# Nanobody mutants against a DUF1858 domain-containing protein

The starting design is a 118-residue nanobody (VHH) for which the prediction finds no reliable position on its target, a DUF1858 domain-containing protein from Tissierellia. All structures and binding outcomes described here are computed, with no affinity measurements behind them.

Target sequence: MKLEKSTKIGELVEKYPEVKNFLKTLSPEYSNLDNPELFAMMKDIATLEMVAIKGGFEFDELKEKLENFINA

Starting nanobody: EVQLVESGGRLVRTGGSLRLSCAASGSISSIYVMGWFRQAPGKEREVVALIEINKGSTWHADFVKGRFTISRDNAKNTVYLQMNSLKPEDTAVYYCAAYVKATDLLYWGQGTQVTVSS

Predicted complex (target, then binder):
Amino acid sequence: MKLEKSTKIGELVEKYPEVKNFLKTLSPEYSNLDNPELFAMMKDIATLEMVAIKGGFEFDELKEKLENFINA
Amino acid sequence: EVQLVESGGRLVRTGGSLRLSCAASGSISSIYVMGWFRQAPGKEREVVALIEINKGSTWHADFVKGRFTISRDNAKNTVYLQMNSLKPEDTAVYYCAAYVKATDLLYWGQGTQVTVSS
Repeated sequence: MKLEKSTKIGELVEKYPEVKNFLKTLSPEYSNLDNPELFAMMKDIATLEMVAIKGGFEFDELKEKLENFINA
Repeated sequence: EVQLVESGGRLVRTGGSLRLSCAASGSISSIYVMGWFRQAPGKEREVVALIEINKGSTWHADFVKGRFTISRDNAKNTVYLQMNSLKPEDTAVYYCAAYVKATDLLYWGQGTQVTVSS
């Protein structure tokens, strides 16, 4: 799939379930992905741009890391 | 700190309608998303509908689409769930929830019982 700033986190995790664990290796700020009620609330709202900001990454930096993971 | 109080749950007949209210107090300017979850006996809590506070954008779960509508009254700091075409499967405790992005905290009300009879 194409990863854009507007891509929702739920769409990404649905297609690539292991992305949850990968993101947690990148920053402790992503440990909230283990909260199922919060994830259910945010999966269709939180964009990859918001995810990058939360973890302290530039969007293009996060995009590259994710693309490398999902294409490996 | 955020406090949430639900109201409006009651017994209704199949096909009936009901409106739930959730009043927010405390640090309400910090709330990013509010919404409704429900929990039926023996089941896990599930998200029903959400509203982004600043944008006003709404989201509804597929199992309630076309039947339930979330809305908000800024003047009263209150979120509503209008429930139409109720089915026995909608019987549950309905919980209001609020998410504060800065702290990653999810706040819950005490719940309101909705019972839909045949």

Residues are numbered sequentially along each chain, without an antibody numbering scheme. Each mutant is made from, and compared with, the best design up to that point, called the parent sequence.

## K101Q

The CDR3 mutation K101Q comes out ahead of the starting design in the prediction. The nanobody now takes up a defined position, with Q101 joined to target K54 by a backbone hydrogen bond. A lysine here would bring its positive charge near that of K54, so the neutral glutamine may help by removing a repulsion. This mutant becomes the parent sequence.

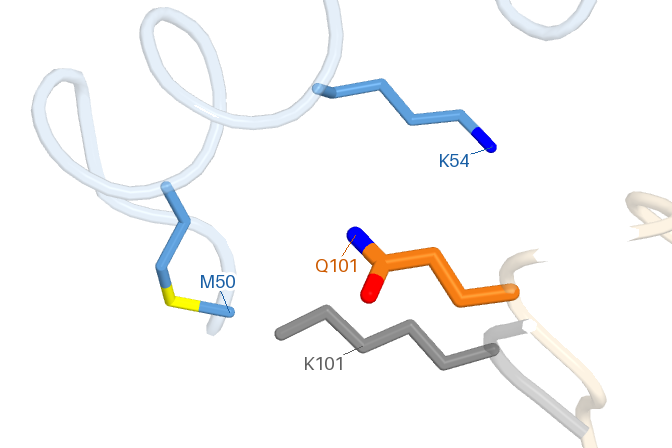
K101Q beside target M50 and K54, with the old side chain in gray, the new one in orange and target residues in blue. Here and below, any dashes link polar atoms that lie close in one sampled model; the text goes by what most predictions agree on, which may be fewer bonds.

## D104Y

D104Y, also in CDR3, comes out far behind in the prediction. In the parent, D104 forms a salt bridge with target K54 and both rests against and hydrogen-bonds to target N32, although it lies near the like charge of target E29. With tyrosine, the nanobody cannot be placed reliably. Loss of the charge and the added bulk could both contribute.

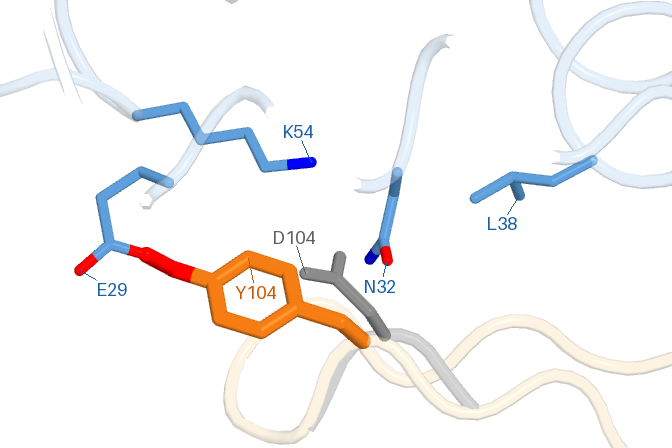
D104Y with target E29, N32, L38 and K54.

## W59R

With W59R in CDR2, the mutant falls far behind the parent sequence in the prediction. W59 lies against the target loop residues D44 and I45, whereas the arginine mutant has no dependable binding mode. Arginine could in principle pair with D44, so the result suggests that the broad ring surface is more useful here than a complementary charge.

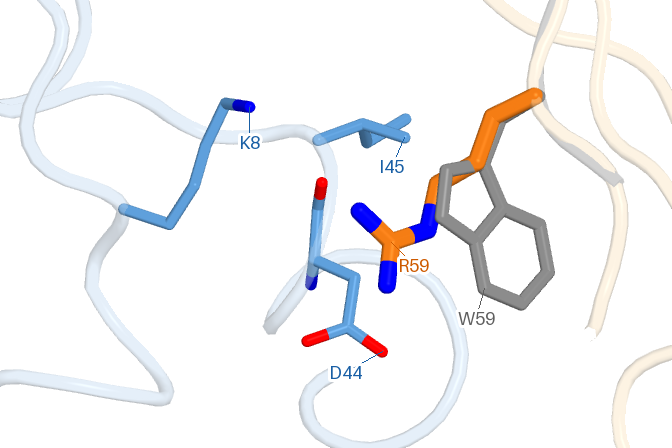
W59R overlaid on the parent's pose, with target K8, D44 and I45.

## A97V

The prediction puts A97V, at the base of CDR3, ahead. Alanine and valine both only graze target M41, while binder L106 shifts its contact from target M41 to L38. The larger hydrophobic side chain may adjust how the loop sits, although its direct contact does not explain the gain. The parent sequence is now A97V/K101Q.

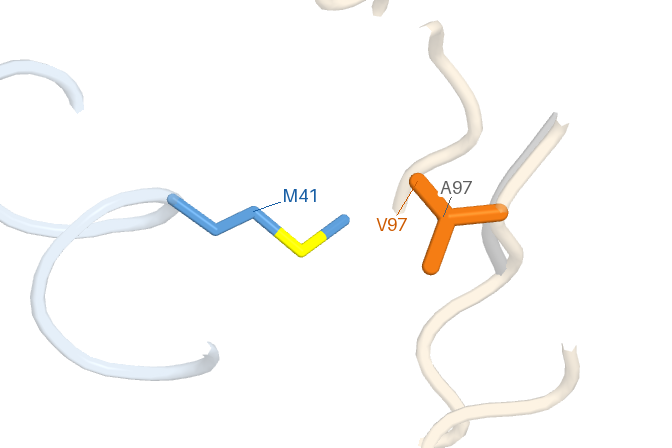
A97V next to target M41.

## V97H

V97H, at the same position, ends up far behind in the prediction. The valine lightly touches target M41, and with histidine the model no longer settles on a complex. A larger, polar ring is probably a poor fit for this spot beside a methionine.

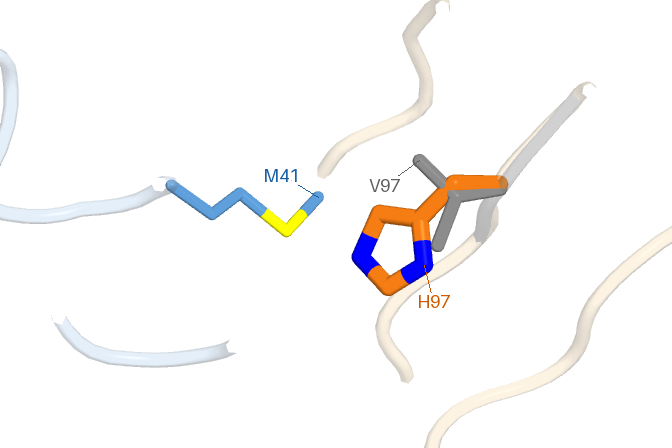
V97H superimposed on the parent's pose, with target M41.

## D104Y on A97V/K101Q

Introduced into the parent carrying V97, D104Y again comes out far behind in the prediction. D104 still pairs with target K54 and hydrogen-bonds to target N32 in this parent, and tyrosine leaves the nanobody's position uncertain. The valine does not appear to make these interactions dispensable.

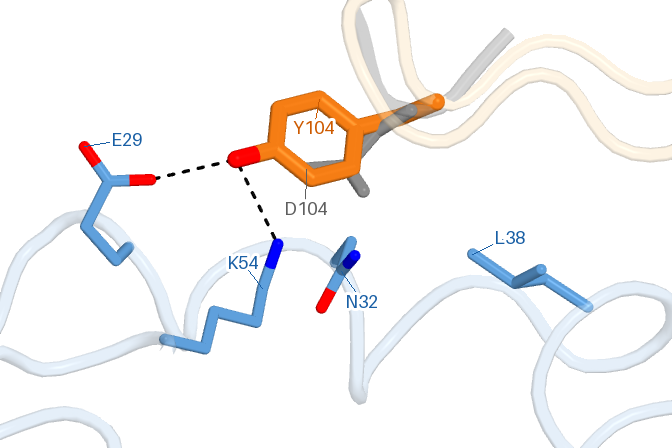
D104Y among target E29, N32, L38 and K54.

## D104N

D104N comes out behind the parent sequence in the prediction. Asparagine, similar in shape to aspartate, keeps the packing and hydrogen bond with target N32, but the salt bridge to target K54 becomes a neutral hydrogen bond. The like-charge pairing with target E29 disappears, and binder Q101 gains contact with K54. The salt bridge seems to be worth more than these compensations.

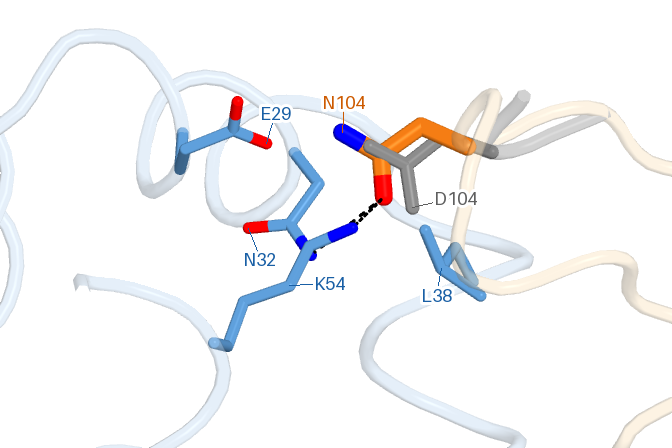
D104N with target E29, N32, L38 and K54.

## Y99F

The CDR3 mutation Y99F lands far behind in the prediction. Y99 sits against a hydrophobic patch on a target helix, formed by L38, M41 and M42. Phenylalanine lacks only the hydroxyl group, yet the mutant has no reliable placement. This points to a role for the hydroxyl that the packing contacts do not reveal.

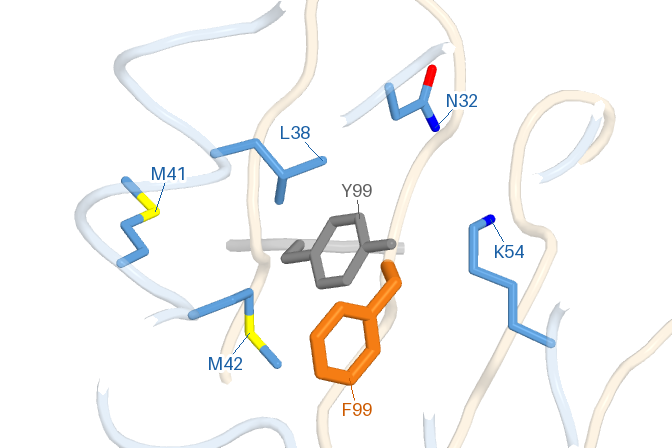
Y99F with target N32, L38, M41, M42 and K54.

## Y32I

In CDR1, Y32I puts the mutant behind in the prediction. Binder Y32 leans on target M42 and M50, while isoleucine makes no consistent contact with the target. New contacts form elsewhere, between binder L50 and target I45 and between binder Q101 and target K54, but they do not bring the mutant level with its parent.

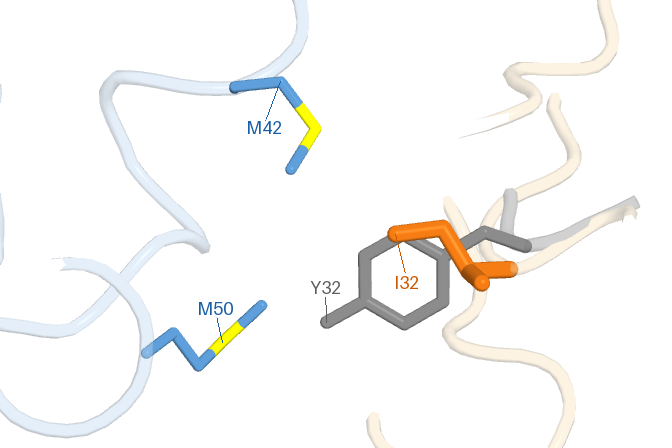
Y32I beside target M42 and M50.

## Y99L

Y99L comes out far behind the parent sequence in the prediction. The tyrosine's fit against target L38, M41 and M42 gives way to a poorly defined complex. Leucine is chemically suited to such a patch, so hydrophobicity alone appears insufficient at this position.

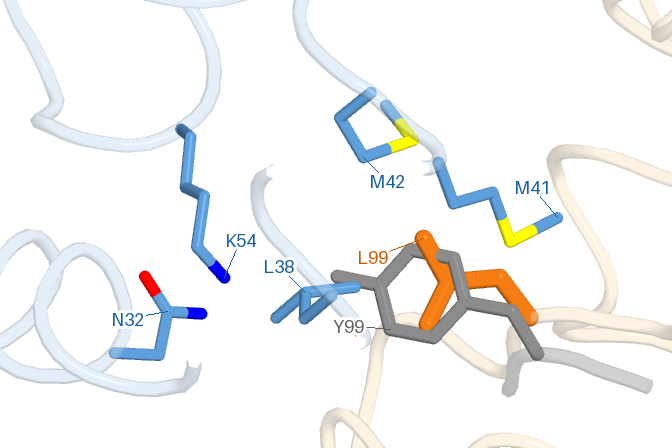
Y99L shown with target N32, L38, M41, M42 and K54.

## Y32L

Y32L comes out about level in the prediction, and the parent sequence keeps its tyrosine. Like isoleucine, leucine loses steady contact with target M42 and M50, while binder Q101 gains contact with target K54. The ring's contacts therefore seem dispensable, and their loss cannot by itself explain Y32I. Isoleucine's branching next to the backbone may suit CDR1 less well.

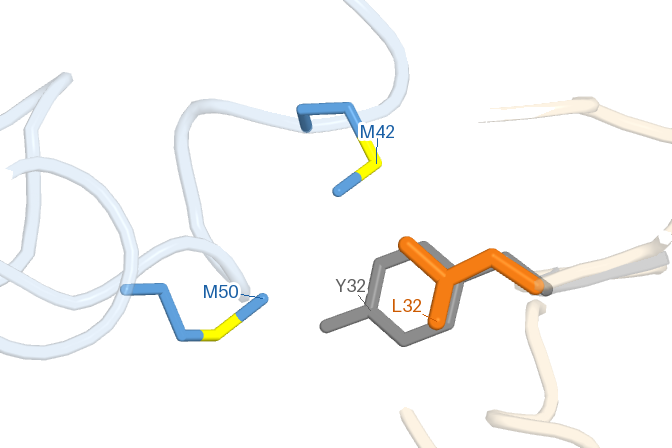
Y32L beside target M42 and M50.

## D104S

The prediction places D104S far behind. Serine hydrogen-bonds to target N32 and K54, but lacks both the aspartate's salt bridge and its packing against N32. Binder W59 gains a hydrogen bond to target D44. Since asparagine keeps the packing and loses less ground, side-chain shape probably matters here alongside charge.

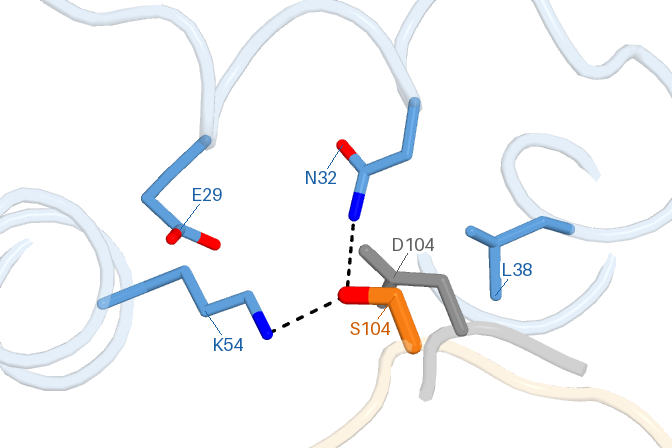
D104S with target E29, N32, L38 and K54.

## Y99I

With Y99I, the nanobody drops far behind in the prediction. Where tyrosine covers target L38, M41 and M42, isoleucine yields no trustworthy arrangement of the two chains. As with leucine, a branched aliphatic side chain seems unable to stand in for the hydroxyl-bearing ring.

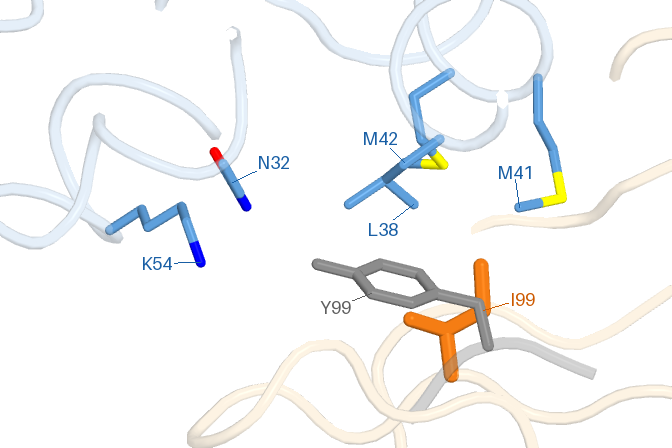
Y99I among target N32, L38, M41, M42 and K54.

## Y99W

Y99W also comes out far behind in the prediction. Tryptophan offers target L38, M41 and M42 a larger aromatic surface than tyrosine does, but no clear binding mode results. Together with the phenylalanine, leucine and isoleucine mutants, this suggests that the site depends on tyrosine's particular combination of size, shape and hydroxyl group.

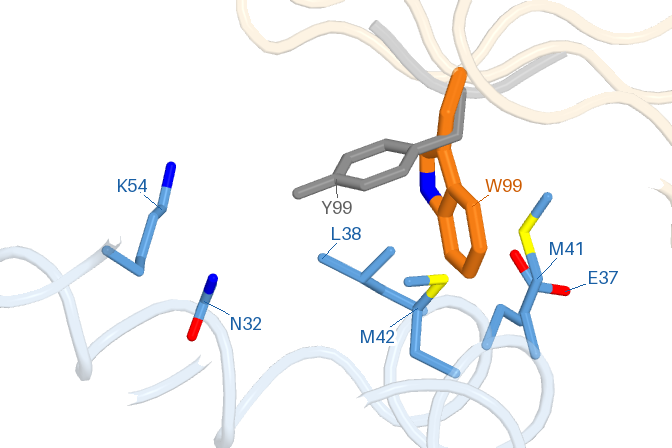
Y99W overlaid on the parent's pose, with target N32, E37, L38, M41, M42 and K54.

## D104G

D104G leaves the mutant far behind the parent sequence in the prediction. Glycine removes the side chain that engages target N32 and K54, and the nanobody's position becomes uncertain. Added flexibility in CDR3 may compound the loss of those interactions.

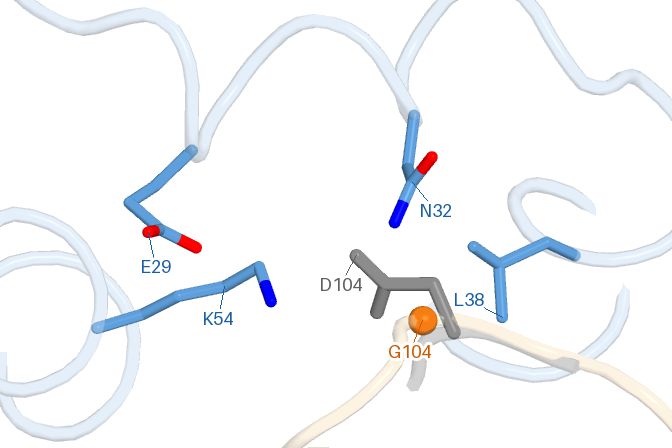
D104G with target E29, N32, L38 and K54.

## E52Q

The CDR2 mutation E52Q comes out ahead in the prediction. Glutamate has no consistent target contact, whereas glutamine brushes target I45 and M50. Elsewhere, binder L50 settles against target I45 and binder Q101 against target K54, while binder Y32 loses contact with target M42 and binder W108 with target E37. Removing a charge beside hydrophobic residues plausibly makes this region easier to bury. The parent sequence becomes E52Q/A97V/K101Q.

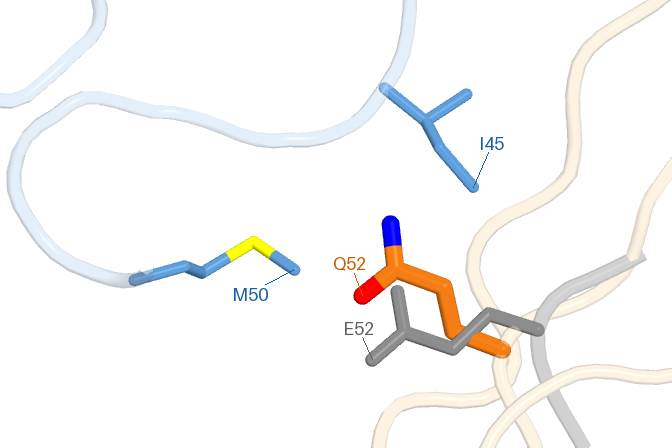
E52Q next to target I45 and M50.

## V97W

V97W falls far behind the new parent in the prediction. In that parent, V97 sits fully against target M41, and with tryptophan the complex cannot be modelled with confidence. As with histidine, the likely difficulty is a ring too large for a space that accommodates alanine or valine.

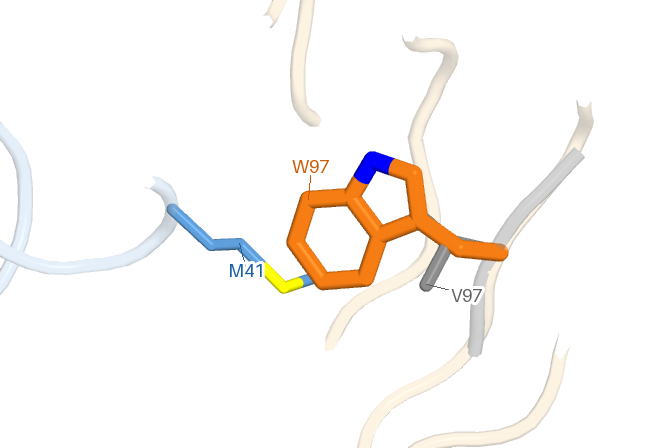
V97W superimposed on the parent's pose, with target M41.

## Y32R

For Y32R, the prediction puts the mutant far behind. Binder Y32 rests on target M50 in this parent, and arginine leaves the nanobody without a dependable position. Because leucine is tolerated in the earlier parent, lost ring contact is unlikely to be the whole cause. A positive charge beside the target's methionines may be the greater problem.

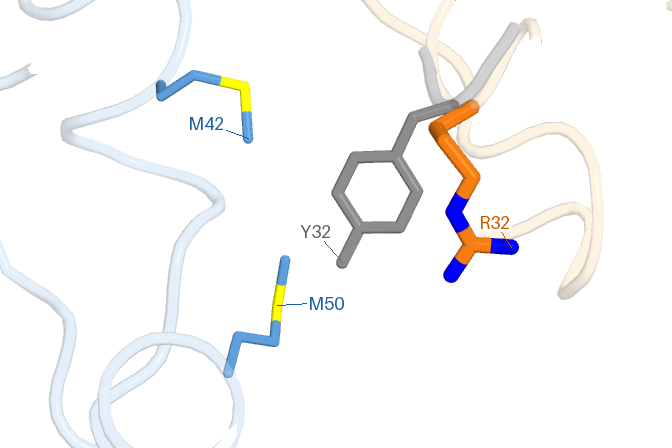
Y32R overlaid on the parent's pose, with target M42 and M50.

## D104Y on E52Q/A97V/K101Q

In the parent carrying Q52, D104Y once more comes out far behind in the prediction. The aspartate's salt bridge with target K54 and its contacts with target N32 give way to an undefined complex. The same result in three backgrounds suggests that the mismatch is local to this position.

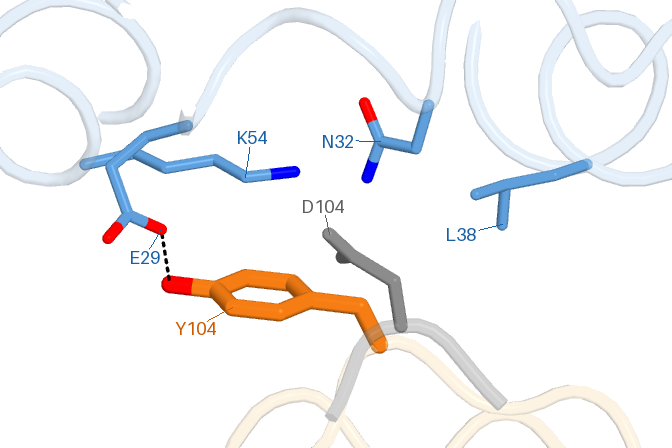
D104Y shown with target E29, N32, L38 and K54.

## E52Q/A97V/K101Q and its interface

The best design is E52Q/A97V/K101Q, which comes out far ahead of the starting nanobody in the prediction. Its interface is modelled with moderate confidence.

Final sequence: EVQLVESGGRLVRTGGSLRLSCAASGSISSIYVMGWFRQAPGKEREVVALIQINKGSTWHADFVKGRFTISRDNAKNTVYLQMNSLKPEDTAVYYCVAYVQATDLLYWGQGTQVTVSS

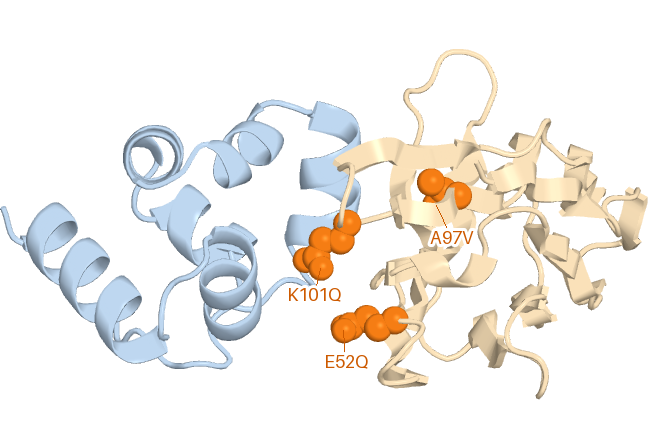
The whole final complex, with the target in pale blue, the binder in pale orange and the side chains of E52Q/A97V/K101Q as orange spheres.

The predictions favor a binder that covers the target's hydrophobic surface around M41. Binder V33, F37, L50, V97 and Y99 all meet that methionine, with V33 extending to target M42 and I45, and Y99 to target L38 and M42. Around them, binder W59 lies on target D44 and I45, binder L106 on target E37 and L38, and binder Y32 on target M50. Salt bridges link binder D104 to target K54 and binder framework residue R45 to target E37.

Among the binder positions varied, the clearest preferences are tyrosine at 99, where even phenylalanine falls far behind, and aspartate at 104, where both charge and shape appear to count. The predictions also favor tryptophan over arginine at 59, a compact hydrophobic valine at 97, and neutral glutamine at 52 and 101. Position 32 accepts tyrosine or leucine, with isoleucine less suitable. The features to avoid are rings at 97, loss of the negative charge at 104, a negative charge at 52, and positive charges at 32, 59 and 101.